Mutating a nanobody against a bacterial HicA family toxin

The target is a bacterial HicA family toxin from a type II toxin-antitoxin system.

Target sequence: MGKVERHELWMRLANRPNSVRLEELDQLLRLFGWELHNVRGSHHHYRRGAARLSIPLHRPTLKAVYVRRALAVMQEQIDDA

Starting nanobody, numbered sequentially along the chain: QVQLQESGGGLEQPGGSLRLSCATSGVTFGPLLMGWYRQAPGKQRELVATFDIVRGPKYADFVEGRFTISRDNAKNTVYLQMNGLRPEDTAVYYCHAKLLSRVTGRASNYWGQGTQVTVSS

Here is the predicted structure of the unmutated complex.
């Protein structure tokens, strides 16, 4: 998926951070080069090089604070591009 | 083509109020960040307030609670409600936006042409 498409998805999730499912955030993180390293309890631990990010699973949707944290980290990659 | 449309500047008395608006248009997914800077004669442009889509609002210390920035995501518009105006608030106010291009996928910074705010008795 190209830069335009991943940034469109990023923007869509940023506009509804309280309605994001883990599967959606995982897809976005992968498009930004993050990989799921391991899962400990509910916490999904992602890595990109030396960078790290942990997402606690909640259903049916993630807590907005964790979605916003992940979006902010990926926003730095948009800014650098 | 990306455009920033500013409005709401003018002349006001000390203690009065003004509301500035800035809307974005063009081939974008929307703004990552919008905000207001001001420049008084002989001074450098300085930050007044920003609204980041993820991180929310931030204000310069001199605002002292008098101004409120808000954002309408559906309209890609940012507002600055300016209350308790003082003569030292006199300046040209510039809209700033960091916009994510629908064509290139890149974020770029854009500036409006400015709107004059004058506070005098």
């Amino acid at each position: 998926m190209g830069k335009v498409e991943r940034h469109e998805l990023w923007m869509r999730l940023a506009n509804r951070p309280n309605s994001v499912r883990l599967e959606e955030l995982d897809q976005l993180l992968r498009l930004f080069g993050w990989e799921l390293h391991n899962v400990r309890g509910s916490h999904h631990h992602y890595r990109r090089g030396a960078a790290r990010l942990s997402i606690p699973l909640h259903r049916p949707t993630l807590k907005a604070v964790y979605v916003r944290r992940a979006l902010a980290v990926m926003q730095e990659q948009i800014d650098d591009a | 083509q990306v455009q920033l449309q500013e409005s709401g500047g003018g002349l006001e008395q000390p203690g009065g109020s003004l509301r500035l608006s800035c809307a974005t248009s063009g081939v974008t997914f929307g703004p990552l960040l919008m905000g207001w800077y001001r420049q008084a004669p002989g001074k450098q442009r300085e930050l007044v307030a920003t609204f980041d889509i993820v991180r929310g609002p931030k204000y310069a210390d001199f605002v002292e609670g008098r101004f409120t920035i808000s954002r309408d995501n559906a309209k890609n518009t940012v507002y600055l409600q300016m209350n308790g105006l003082r003569p030292e608030d006199t300046a040209v106010y510039y809209c700033h936006a960091k916009l994510l291009s629908r064509v290139t996928g890149r974020a770029s910074n854009y500036w409006g042409q400015g709107t004059q705010v004058t506070v005098s008795s």

All structures and changes in binding described here are computed rather than measured.

The first mutant, F29M/R106M, has higher predicted affinity than the starting design. In the binder's CDR1, Phe29 lies against the target's Val4, His7, Glu8 and Met11, and Met29 keeps all but Met11. In CDR3, Arg106 places a positive charge near the target's positive Lys3, whereas neutral Met106 only grazes Lys3 and Ala81. Relief of that repulsion is a plausible benefit, though the two mutations cannot be credited separately. This mutant becomes the running best.

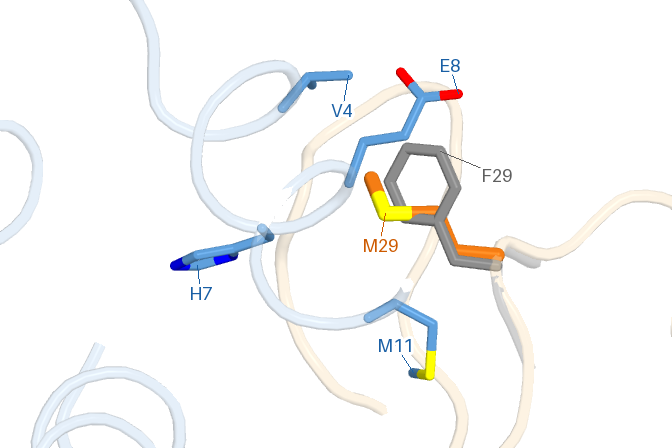
F29M beside the target's Val4, His7, Glu8 and Met11, with the old side chain in gray, the new one in orange and target residues in blue. Throughout, dashed lines are the polar contacts of just the one model drawn; the discussion ignores those that don't recur across predictions.

The predicted consequence of M29Y/M106V is greatly weakened binding. The binder's Tyr29 rests on the target's Glu8 and Met11, giving up Val4 and His7, and the shorter Val106 finds no stable contact. The binder's Leu32 and Leu100 gain some packing, but its Arg55 loses a salt bridge to the target's Glu76 in CDR2's part of the interface. Both mutations are dropped.

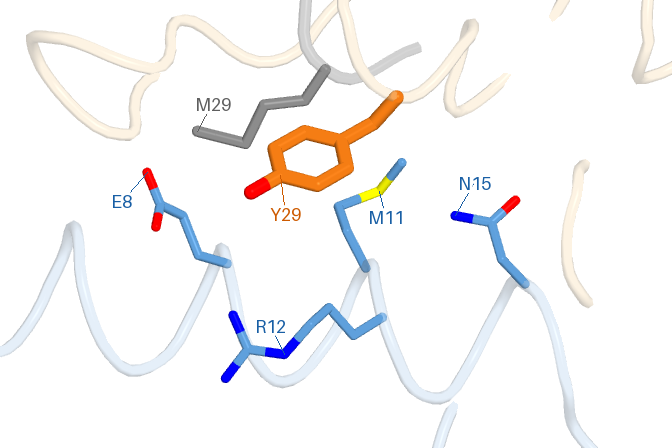
M29Y near the target's Glu8, Met11, Arg12 and Asn15, with the old binder laid onto the new pose.

With G30T/T104Y in place, the target is expected to be engaged far less well than by the running best. The binder's Gly30 in CDR1 only brushes the target's Met11, and Thr104 in CDR3 only brushes Lys3 and Val4. The mutant has no reliable modelled pose, and such slight original contacts do not explain the loss. Neither mutation is kept.

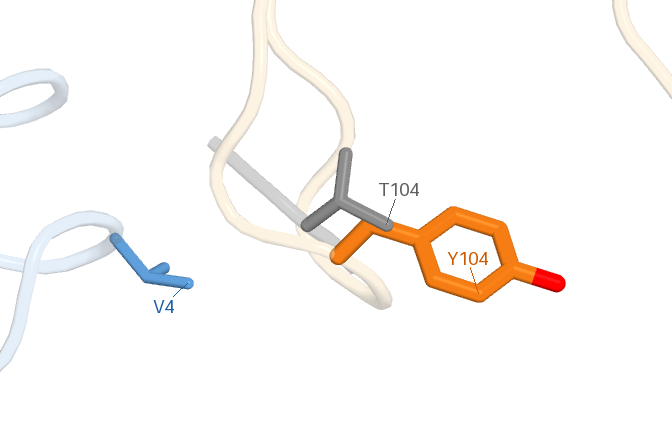
T104Y near the target's Val4.

Relative to the running best, V54K/R102Y sharply lowers predicted affinity. The binder's Val54, in CDR2, nestles among the target's Trp10, Arg68, Leu71 and Ala72, while Arg102, in CDR3, forms a salt bridge with Glu8. The mutant cannot be placed with confidence. Lysine probably suits a largely nonpolar site beside an arginine poorly, and tyrosine cannot supply the charge that pairs with Glu8. The running best stands.

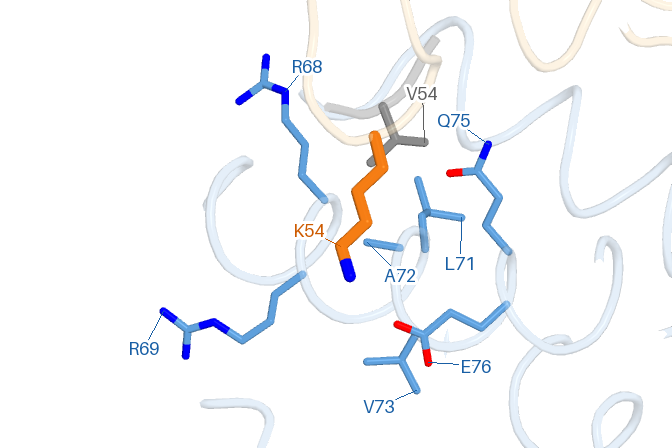
V54K near the target's Arg68, Leu71, Ala72 and Gln75, with the mutant laid onto the earlier design's pose.

Mutant M29S/V54A has much lower predicted affinity than the running best. The binder's Ser29 leaves the target's Val4, His7 and Glu8 and merely skims Met11 and Asn15. Ala54 still meets Trp10, Leu71 and Ala72 but no longer reaches Arg68. Shrinking both side chains seems to cost more than the binder recovers through new packing of Leu100 on His7 and Met106 on Ala81. The pair is discarded.

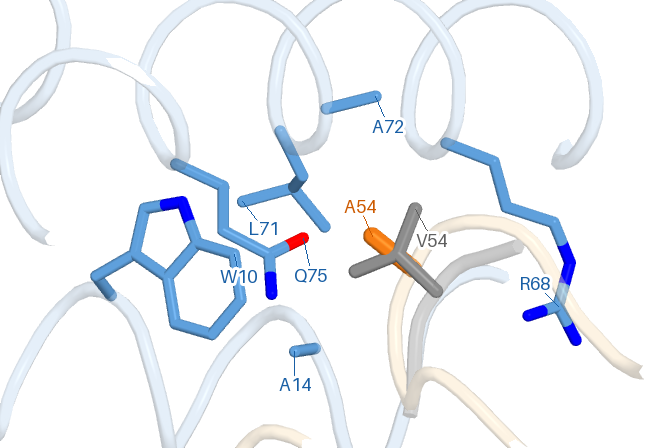
V54A among the target's Trp10, Arg68, Leu71 and Ala72.

M29R/R102N is computed to weaken binding greatly. The binder's Arg29 packs against the target's Glu8 and Met11 and forms a salt bridge with Glu8, but gives up Val4 and His7. Meanwhile, Asn102 loses the original bridge to Glu8 and hardly meets the target. Leu32 and Leu100 of the binder gain packing, yet the mutant is set aside. A salt bridge to the same residue from another loop is apparently no guarantee of an equivalent interface.

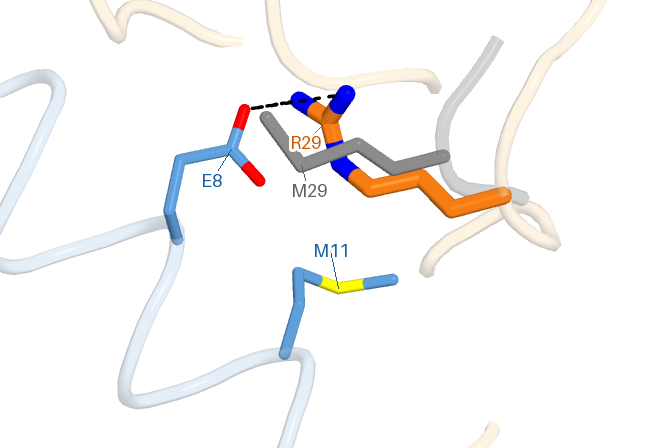
M29R beside the target's Glu8 and Met11, with the old binder laid onto the new pose.

With G30F/M106R in place, the target is predicted to be engaged less well than by the running best. The binder's Phe30 reaches the target's Trp10, Met11 and Asn15, where glycine offered almost nothing. Leu100 gains His7 and Ile78, and Arg102 gains Met11, while neighboring Met29 loses its packing. Arg106 also brings positive charge back beside Lys3. That repulsion could mask a useful ring at position 30, but this pair cannot settle the matter, and it is not carried forward.

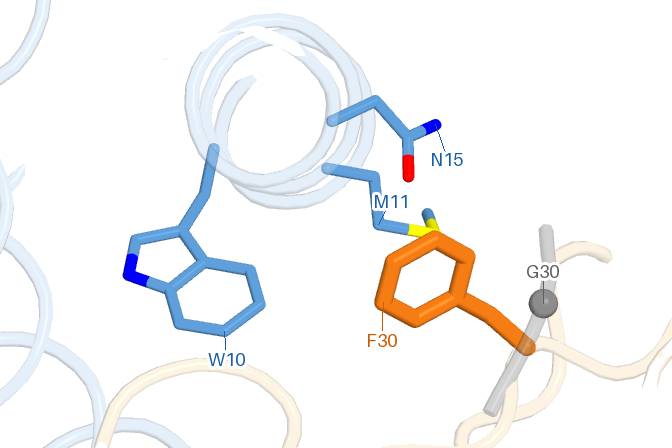
G30F against the target's Trp10, Met11 and Asn15.

Against the running best, G30R/V103A lowers expected affinity by a large margin. The binder's Gly30 and Val103 make only glancing contact with the target's Met11 and Val4, respectively, and the mutant yields no trustworthy pose. A charged arginine may fit poorly beside Trp10 and Met11, but the contacts do not establish a cause. Both mutations are left behind.

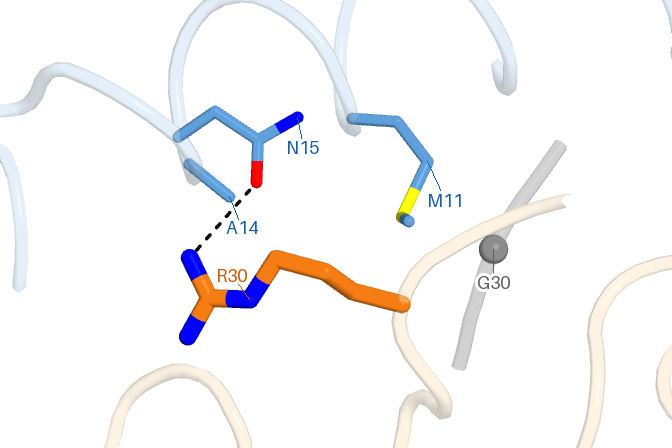
G30R near the target's Met11, Ala14 and Asn15.

Mutant D52H/R102N has far lower modelled affinity than the running best. The binder's Asp52, in CDR2, hydrogen-bonds to the target's Gln75, whereas the bulkier His52 scarcely touches it. Asn102 again gives up the salt bridge to Glu8, and the binder's Arg55 loses its bridge to Glu76. Polar links thus disappear from both CDR2 and CDR3, which probably accounts for the decline. The running best is unchanged.

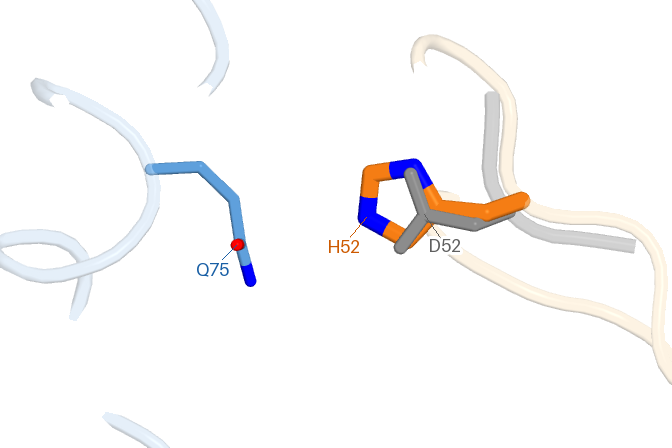
D52H beside the target's Gln75.

The expected consequence of L32E/T104S is much weaker binding. The binder's Leu32, in CDR1, lies against the target's Trp10, while Thr104 is only lightly involved. No dependable pose emerges for the mutant. Pressing a carboxylate against tryptophan, where it would have to shed water, is a likely cost, although a contribution from Ser104 cannot be excluded. Neither mutation is retained.

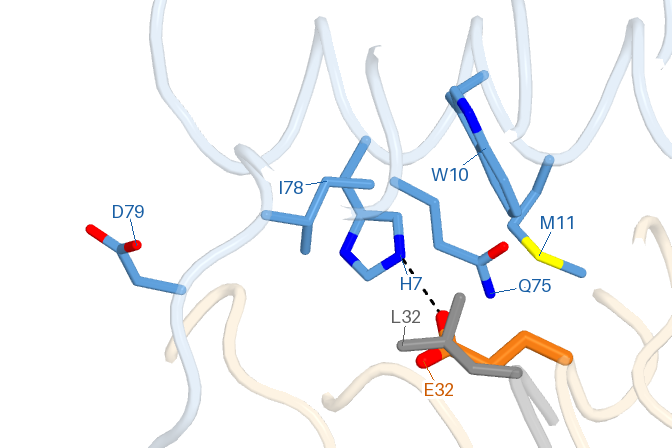
L32E near the target's His7, Trp10, Met11 and Gln75.

With P31M/M106W in place, predicted engagement of the target is poorer than with the running best. In the binder's CDR1, Met31 grazes the target's Met11 just as Pro31 does. Trp106 adds packing on Lys3 and Ile78, and Leu100 picks up His7, so the contacts alone do not explain the result. Proline restricts backbone motion, and replacing it may loosen the loop. The pair is dropped.

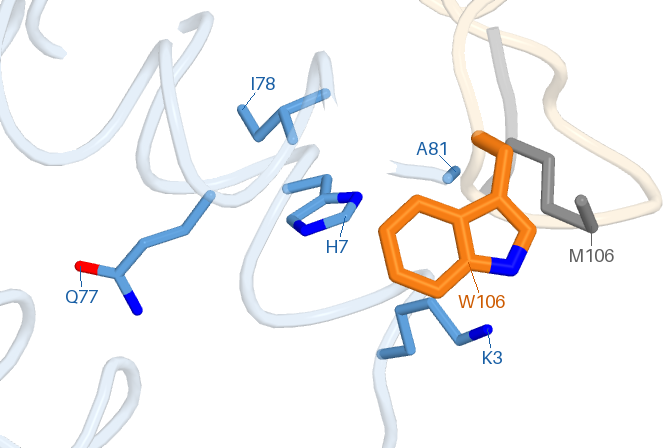
M106W near the target's Lys3, His7, Ile78 and Ala81.

With the running best as the baseline, I53S/L100T greatly lowers computed affinity. The binder's Ile53, in CDR2, covers the target's Trp10 and Ala14, and Leu100, in CDR3, covers Met11. Both become smaller and polar, and the mutant's placement is uncertain. The likely lesson is that this nonpolar helix face needs substantial hydrophobic side chains against it. The mutant is discarded.

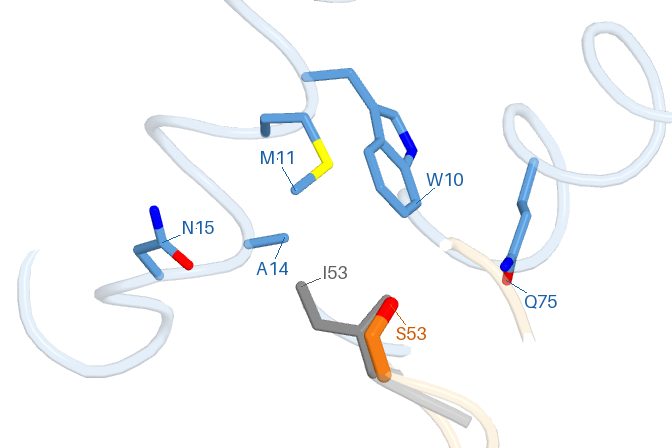
I53S near the target's Trp10, Met11, Ala14 and Asn15.

Mutant V54N/L100V has much lower predicted affinity than the running best. The binder's Asn54 keeps the target's Trp10 but loses Arg68, Leu71 and Ala72, and the shorter Val100 meets His7 instead of Met11. The binder's Leu32 gains Met11, while Met29 loses Val4 and Arg55 loses a hydrogen bond to Gln75. Neither mutation is kept. Lysine, alanine and asparagine at position 54 have now each appeared in poorer mutants, suggesting that valine's size and nonpolar character both matter.

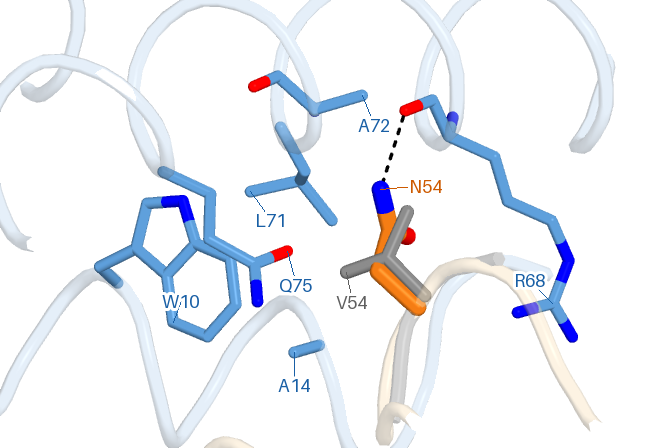
V54N among the target's Trp10, Arg68, Leu71 and Ala72.

The predicted consequence of G30Y/D52N is strengthened binding. Where Gly30 hardly meets the target, the binder's Tyr30 packs against Trp10 and Met11 and hydrogen-bonds to Asn15. Asn52 preserves the hydrogen bond to Gln75 without aspartate's charge. The binder's Leu100 gains His7 and Ile78, and Lys98 gains packing on Asp79, although Met29 loses its contacts, as it does with Phe30.

Compared with that earlier mutant, this one has a hydrogen bond from position 30 and avoids Arg106. Those differences may matter, but so may Asn52, and no mutant separates them. G30Y/D52N joins F29M/R106M in the new running best.

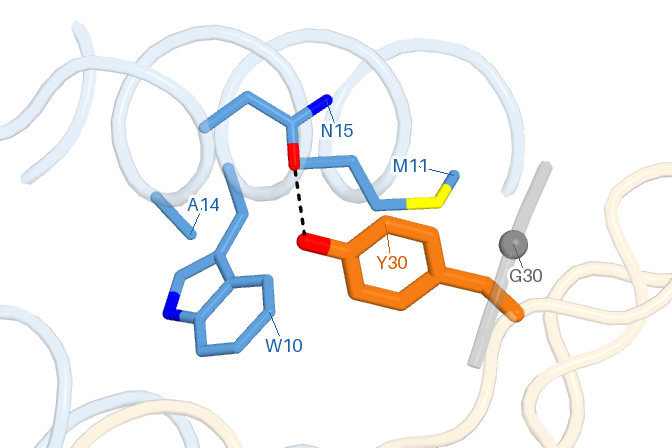
G30Y against the target's Trp10, Met11, Ala14 and Asn15.

With L32I/L100P in place, the target is expected to be engaged far less well than by the updated running best. There, the binder's Leu32 contacts the target's Trp10 and makes a backbone hydrogen bond to Gln75, while Leu100 spans His7, Met11 and Ile78. The mutant gives no credible pose. Isoleucine branches closer to the backbone, and proline both shortens the side chain's reach and constrains the loop, so either could spoil the fit. Both leucines stay.

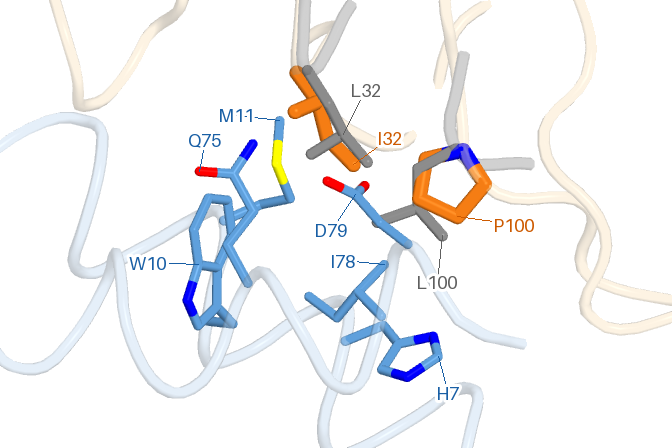
L32I/L100P near the target's His7, Trp10, Met11, Gln75 and Ile78.

Taking the running best as the baseline, N52Y/M106V strongly lowers predicted affinity. The binder's Tyr52 loses the hydrogen bond to the target's Gln75 and holds no stable contact. Val106 only brushes Lys3, against which Met106 now packs. The binder's Leu32 gains packing on Gln75, but the mutant is not kept. Like histidine before it, tyrosine seems ill shaped for a link that aspartate and asparagine both make.

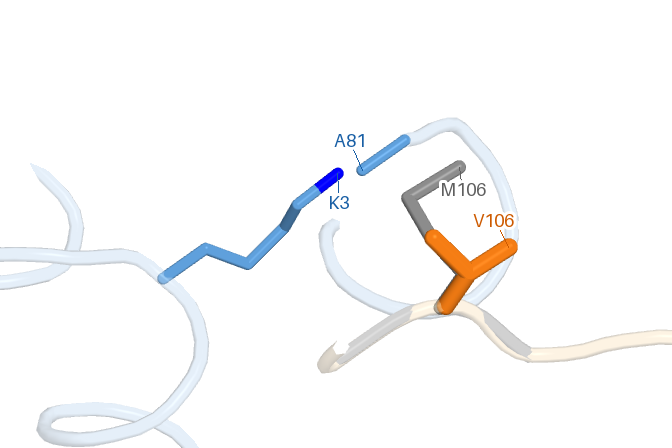
M106V near the target's Lys3 and Ala81.

The best design overall is therefore F29M/G30Y/D52N/R106M. It is predicted to bind better than the starting nanobody, and its interface is modelled with confidence.

Final sequence: QVQLQESGGGLEQPGGSLRLSCATSGVTMYPLLMGWYRQAPGKQRELVATFNIVRGPKYADFVEGRFTISRDNAKNTVYLQMNGLRPEDTAVYYCHAKLLSRVTGMASNYWGQGTQVTVSS

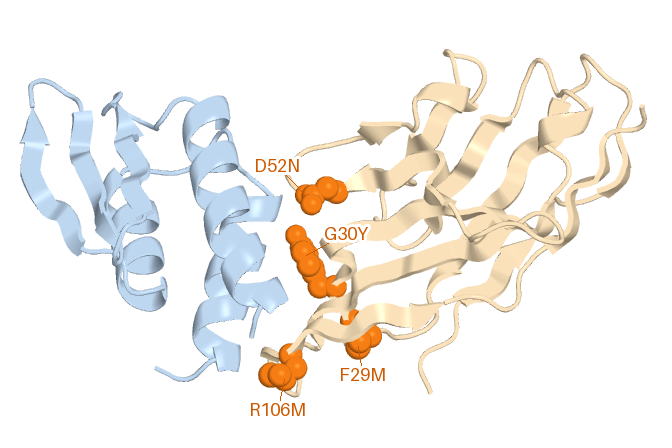
The whole final complex, with the target in pale blue, the binder in pale orange and the side chains that differ from the start as orange spheres.

The predictions favor a binder that covers the target's helical surface around Trp10 and Met11 with well-fitted nonpolar side chains. The binder's Leu32, Ile53 and Val54 meet Trp10, with Val54 extending to Arg68, Leu71 and Ala72, and Leu100 covers His7, Met11 and Ile78. At position 30, they favor tyrosine, which combines aromatic packing with a hydrogen bond to Asn15. Met29 is retained but loses its packing once Tyr30 arrives, so its own value is uncertain.

Around this core, the favored binder has a compact polar residue at position 52 for the target's Gln75, and positive charges facing the target's acids: Arg55 to Glu76, Lys98 to Asp79 and Arg102 to Glu8. The backbone of the binder's Gly105 hydrogen-bonds to His7, and neutral, flexible Met106 lies against Lys3.

The predictions disfavor shrinking the nonpolar core or making it polar or charged, placing a ring at position 52, removing Arg102, and putting positive charge beside the target's Lys3. Because every mutant changes two residues, these preferences are inferences from recurring patterns and modelled contacts.